# Comparing antibody Fv variants against a bacterial HPr domain-containing protein

The target, a bacterial HPr domain-containing protein: MKTLVIKLDTINDVKNFVNIVSKYDFDMDLMSGRYAVDAKSIMGIFSLDLAKPIKMEIYSDDCPDLMSEIQPFVSEA

The starting antibody Fv: VH: QVQLVQSGAEVKKPGASVKVSCKASGYTFTDGGMHWVRQAPGQGLEWVGWINTGSGLTFYAQKFRGRVTMTRDTSISTAYMELSRLRSDDTAVYYCARHSLGPSRGALDYWGRGTLVTVSS VL: QAVLTQPPSVSGAPGQRVTISCTGSSSDDFEISYFHWYQQLPGTAPKLLIYGNNRRPSGVPDRFSGSKSGTSASLAITGLQAEDEADYYCQSEAVFLLAVVFGGGTQLTVL

Every structure and every change in binding described here was computed, not measured.

## CDR-L3, CDR-H2 and the target's helices

The first edit was L:F96S (H: and L: mark the binder's heavy and light chains, target residues have no prefix, and each chain is numbered sequentially). All told, this variant was predicted to bind much more strongly than the start. In CDR-L3, the phenylalanine had rested against N19. Serine gave up that contact but kept the backbone hydrogen bond to K15, suggesting that the bulky ring was a burden, though the contacts do not show why. This became the best design so far.

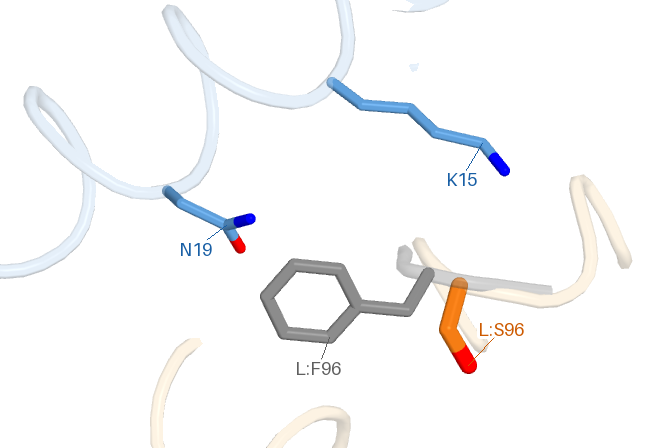
L:F96S beside K15 and N19, with the old side chain in gray, the new one in orange and target residues in blue. Each close-up shows one of several predicted models, with close polar atoms joined by dashes; the description keeps to bonds found in a majority of the models.

Variant H:F59S, modelled against the target, showed a large loss in affinity. This CDR-H2 phenylalanine had covered M43 and F46, and with serine the complex could not be placed reliably. A small polar group is probably a poor substitute for a ring on such a hydrophobic patch.

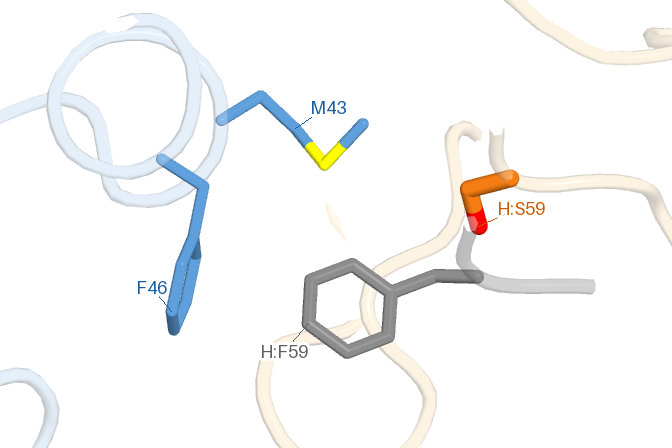
H:F59S with target residues M43 and F46.

For H:N52W, the predicted binding verdict was strongly unfavorable. The asparagine, also in CDR-H2, had hydrogen-bonded to the backbone of F46. Tryptophan may be too large for this spot, but no dependable binding arrangement emerged to show it. Neither CDR-H2 edit was kept.

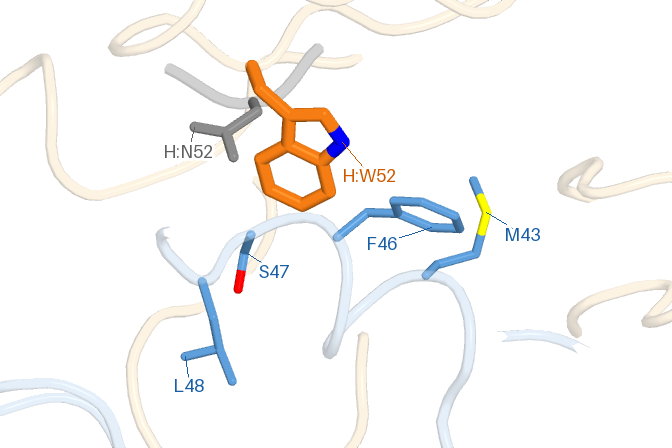
H:N52W with target residues M43, F46, S47 and L48.

## CDR-H3, CDR-L1 and the target's aspartates

Binding-wise, the H:R105N variant was predicted to be essentially unchanged. The CDR-H3 arginine had formed a salt bridge with D29 and leaned on D38, while asparagine kept only the D38 contact. That particular salt bridge apparently added little, and the edit was not retained.

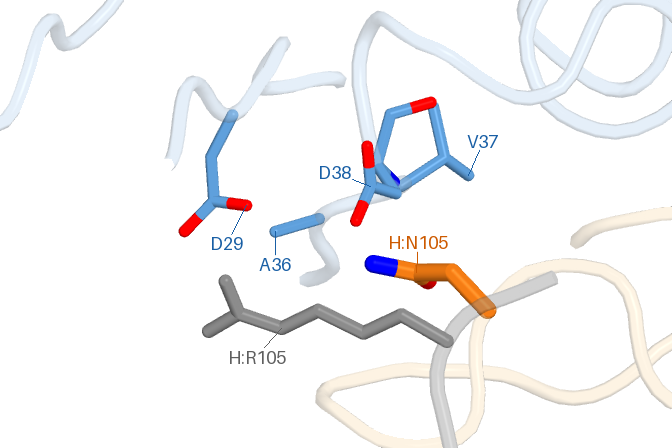
H:R105N with target residues D29, A36, V37 and D38.

All told, the variant pairing H:R105K with L:I32Y was expected to bind more strongly. Lysine exchanged the salt bridge to D29 for bridges to D27 and D38, a natural fit for its positive charge. In CDR-L1, isoleucine had touched N19 and S22, whereas tyrosine lay further along the helix, against S22 and K23. L:V95 lost its contact with V18. Either edit could account for the gain, and both joined the best design so far.

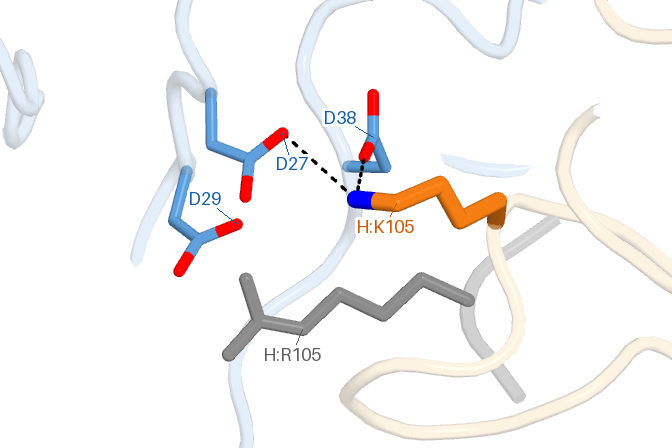
H:R105K with target residues D27, D29 and D38.

## Around the target's S41 to S47 stretch

Variant H:N52S with L:A94V showed a gain in computed affinity. Serine only grazed F46 and S47, where asparagine had bonded to the F46 backbone and sat against S47. CDR-L3 position L:94 made no lasting target contact before or after. Elsewhere, H:H99 gained a hydrogen bond to S41, L:V95 returned to V18, and H:W50 left S47. The benefit may therefore have been indirect, through a resettling of the loops. Both edits were carried forward.

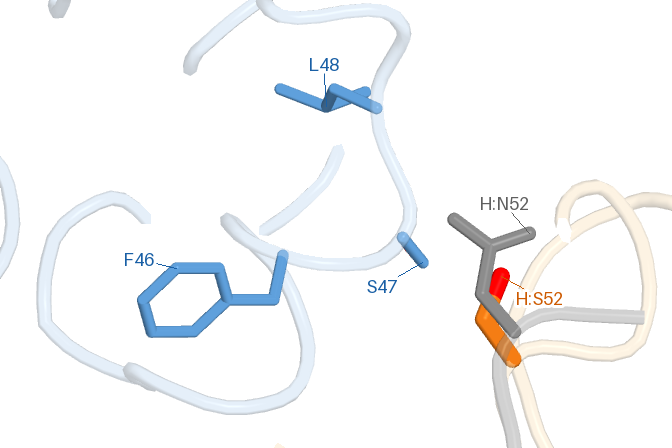
H:N52S with target residues F46, S47 and L48.

For L:Y32W together with L:E93K, the predicted verdict was strongly unfavorable, and no reliable complex emerged. The tyrosine had lain against S22 and K23. The CDR-L3 glutamate had nestled against S41, I42 and M43, hydrogen-bonding to S41 and the I42 backbone. A carboxylate suits the exposed backbone amides at the start of a helix, so lysine is a plausible culprit, although the tryptophan may have contributed.

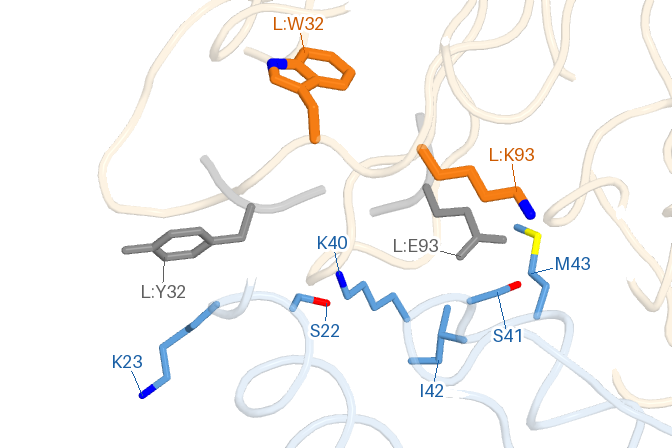
L:E93K and L:Y32W with target residues S22, K23 and K40 through M43.

## CDR-H1 at Y35 and CDR-L3 at V18

Binding-wise, H:D31E was about level with the best design so far in the prediction. Aspartate and glutamate both rested against Y35 from CDR-H1, so the longer acid seemed to offer nothing new. The aspartate stayed.

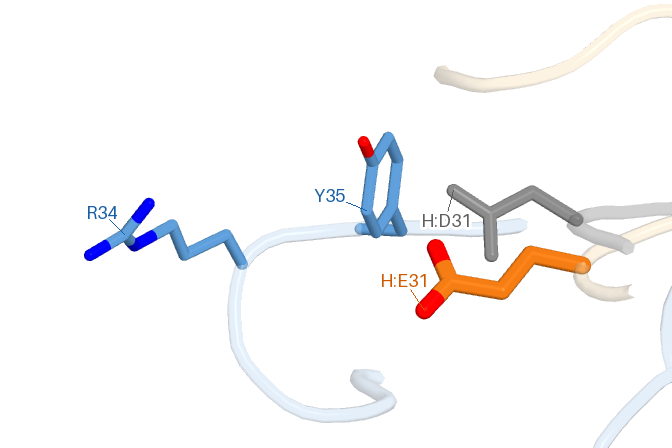
H:D31E with target residues R34 and Y35.

All told, the L:V95E variant was predicted to bind far more weakly. Valine had fitted against K15, V18 and I42. Glutamate still reached V18 and I42 and added a hydrogen bond to N19, but L:E93 no longer pressed against I42, and L:L98 lost F46. Placing a charge among hydrophobic side chains probably cost more than the new bond repaid.

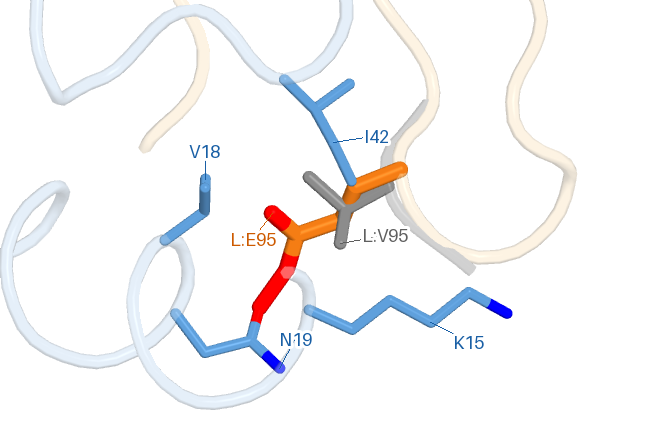
L:V95E with target residues K15, V18, N19 and I42.

Variant H:D31S with H:G106N, modelled against the target, showed a loss in affinity. Serine kept the Y35 contact, and in CDR-H3 asparagine settled against S41, which glycine had only brushed. L:L98 again lost F46. Crowding near S41 or removal of the CDR-H1 charge could be responsible, and the pair does not separate them.

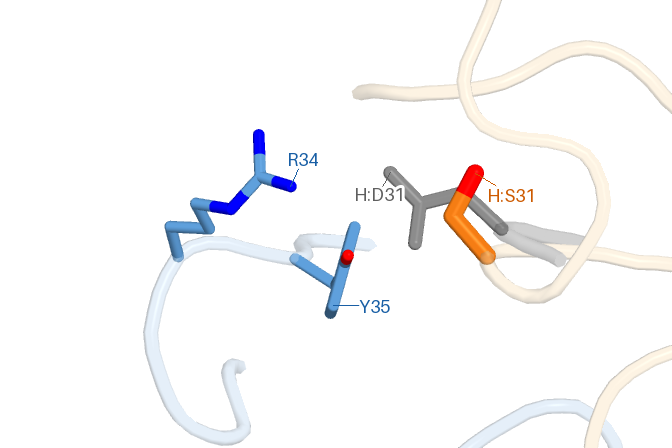
H:D31S with target residues R34 and Y35.

## The K40 to F46 stretch and the rim

For H:L57T with L:E93Y, the computed binding verdict was strongly unfavorable. The CDR-H2 leucine had lain against F46, while the smaller threonine found no steady partner. Tyrosine touched I42 and bonded to the K40 backbone, but lacked the glutamate's hydrogen bonds to S41 and the I42 backbone. L:V95 also slipped off V18. Both the hydrophobic and the polar losses may have counted.

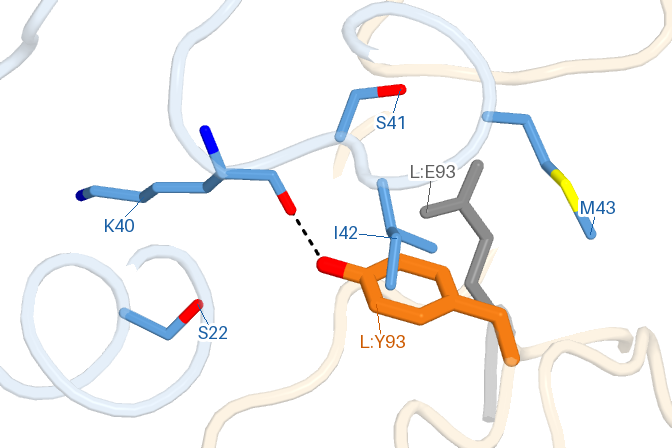
L:E93Y with target residues S22 and K40 through M43.

Binding-wise, the variant combining H:T30L and L:R55T was predicted to be about the same. In CDR-H1, leucine skimmed R34 where threonine had made no lasting contact. In CDR-L2, the salt bridge from L:R55 to D27 disappeared, while elsewhere H:W50 picked up S47. The bridge may have been dispensable because H:K105 also paired with D27. Neither edit was kept.

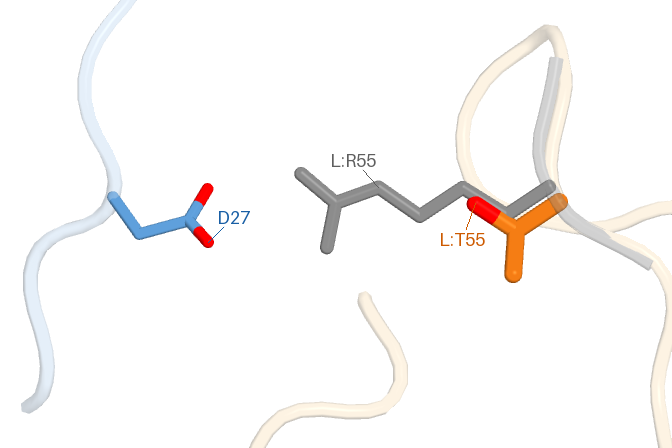
L:R55T with target residue D27.

## The Y35 and A36 strand and the S22 helix

All told, H:S52N with H:G102S was expected to bind much like the best design so far, and was not adopted. The restored asparagine turned a glancing contact into hydrogen bonds to the backbones of F46 and S47. In CDR-H3, serine preserved glycine's backbone bond to A36, rested against that residue and hydrogen-bonded to D29. H:W50 gained S47 and H:L101 gained Y35. The added contacts brought no clear benefit, perhaps because polar groups must shed water to pair up.

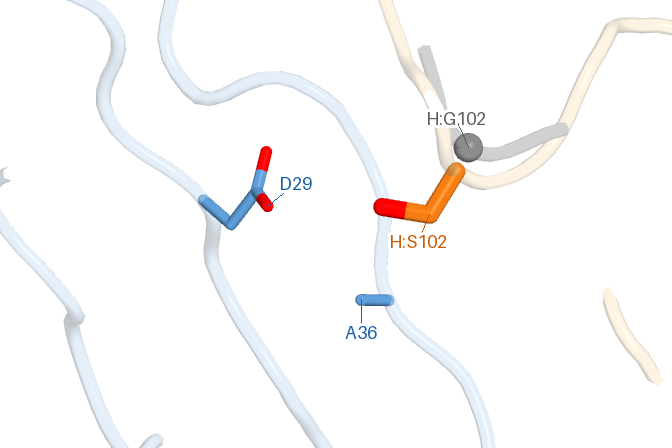
H:G102S with target residues D29 and A36.

Variant H:D31T with L:Y32I showed a loss in predicted affinity. Threonine stayed against Y35, isoleucine shifted back from S22 and K23 to N19 and S22, L:V95 lost V18, and H:W50 gained S47. This fits a preference for tyrosine at L:32. However, both variants that removed the acid at H:31 fared worse, so that edit cannot be cleared.

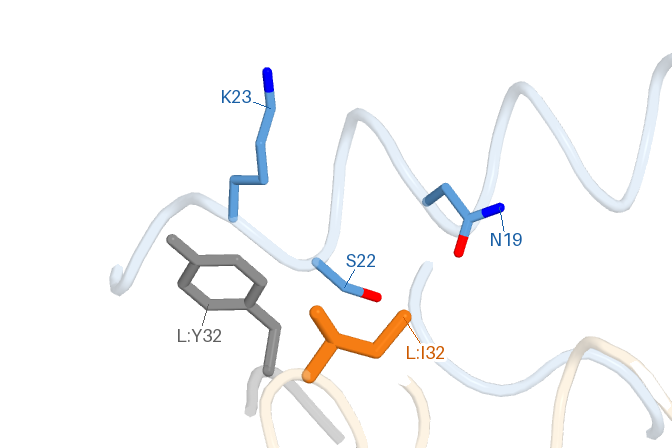
L:Y32I with target residues N19, S22 and K23.

## Around I42 and M43

For H:W50M, the predicted binding verdict was neutral. The CDR-H2 tryptophan had spanned M43 and F46, while methionine reached only M43. H:H35 took up contact with M43 as the framework residue H:W47 lost it, H:L101 met Y35, and L:L98 met I11. These adjustments may have made up for the missing ring. The tryptophan remained.

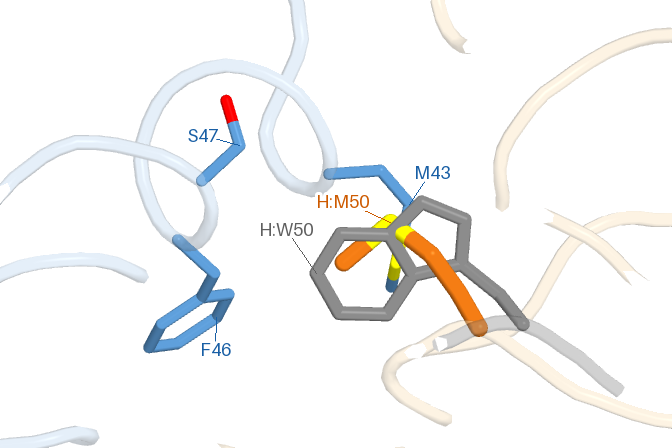
H:W50M with target residues M43, F46 and S47.

Binding-wise, H:G106L with L:E93I was severely impaired in the prediction. Leucine lost even glycine's faint touch on S41. Isoleucine, whose side chain cannot hydrogen-bond, merely brushed I42 and M43. Although the H:G32 backbone gained a bond to S47, H:H99 lost its bond to G44, and L:Y34 and L:V95 no longer sat against D38 and V18, respectively. Losing the glutamate is a likely cause, though it was again not isolated.

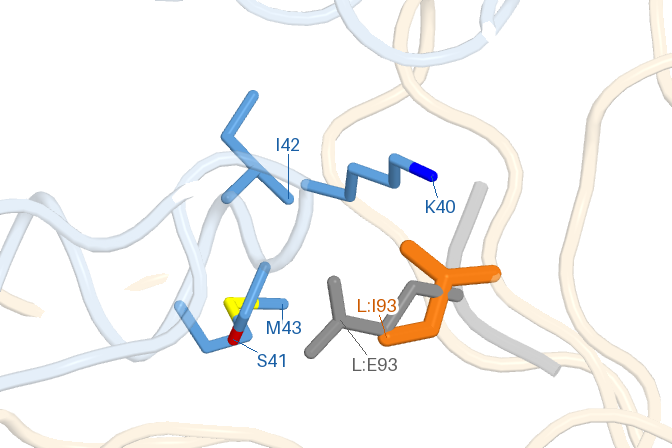
L:E93I with target residues K40, S41, I42 and M43.

All told, the L:L98V variant was predicted to bind about as well as the best design so far. The shorter CDR-L3 side chain let go of K15 but held I42 and F46, which may be the contacts that matter here. Elsewhere, gains at I11, Y35 and S47 accompanied H:W47 leaving M43 and L:V95 leaving V18. The leucine stayed.

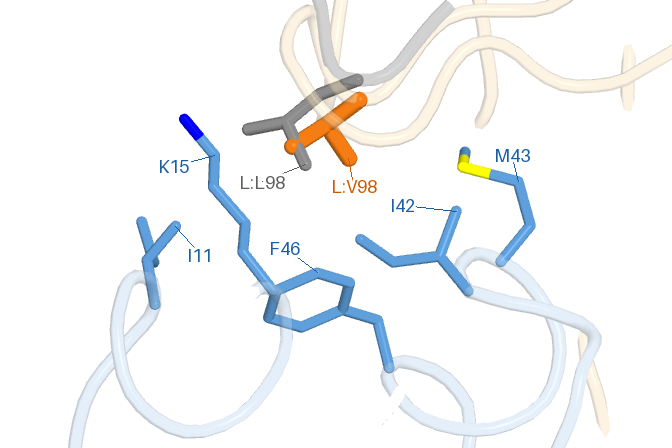
L:L98V with target residues I11, K15, I42, M43 and F46.

## CDR-L2 at D27

Variant L:R55A, modelled against the target, showed no appreciable change in affinity and was not kept. Alanine gave up the salt bridge to D27 and found no other steady partner, while H:W50 gained S47. As a single edit, it gave more direct evidence that this bridge contributed little.

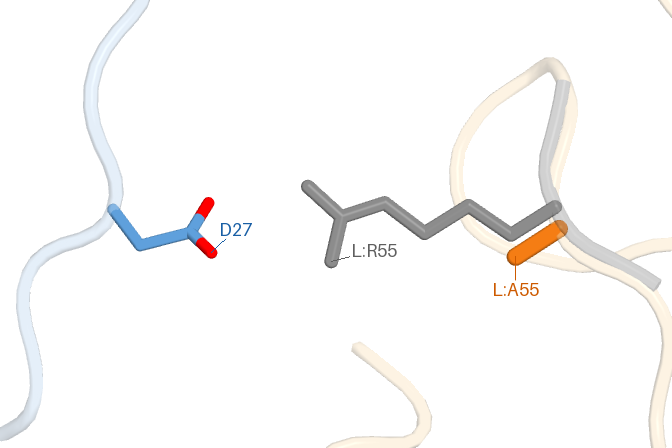
L:R55A with target residue D27.

## The whole interface

The best design overall carried H:N52S, H:R105K, L:I32Y, L:A94V and L:F96S. It was predicted to bind far more strongly than the start, with a confidently modelled interface.

Its sequence: VH: QVQLVQSGAEVKKPGASVKVSCKASGYTFTDGGMHWVRQAPGQGLEWVGWISTGSGLTFYAQKFRGRVTMTRDTSISTAYMELSRLRSDDTAVYYCARHSLGPSKGALDYWGRGTLVTVSS VL: QAVLTQPPSVSGAPGQRVTISCTGSSSDDFEYSYFHWYQQLPGTAPKLLIYGNNRRPSGVPDRFSGSKSGTSASLAITGLQAEDEADYYCQSEVVSLLAVVFGGGTQLTVL

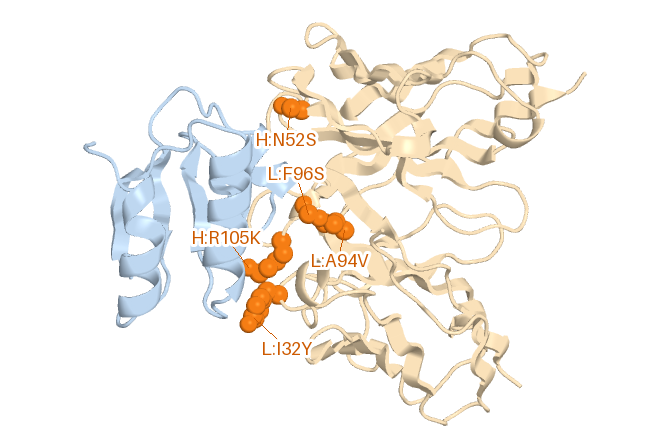
The final complex, with the target in pale blue, the binder in pale orange and side chains that differ from the start as orange spheres.

Against this target, the predictions favor hydrophobic cover over I42, M43 and F46. The clearest case was the ring of H:F59, flanked by H:W47, H:W50, H:L57 and L:L98. Smaller nonpolar side chains were tolerated at H:50 and L:98. Beside V18 and I42, L:95 did much better as a compact hydrophobe than as an acid.

They also favor glutamate at L:93, bonded to S41 and the I42 backbone. Every replacement fared far worse, although each came with a second edit. H:H99 at S41 and G44, L:Y34 at D38 and the H:G102 backbone at A36 supplied further hydrogen bonds.

Serine was strongly preferred to phenylalanine at L:96. Lysine at H:105, facing D27 and D38, was favored together with tyrosine at L:32, as was serine at H:52 together with valine at L:94. The salt bridge from L:R55 appeared optional.

The predictions argue against a large ring at H:52 or L:96, a small polar residue at H:59 and a negative charge at L:95. More tentatively, they favor keeping an acid at H:31 and avoiding added bulk at H:G106.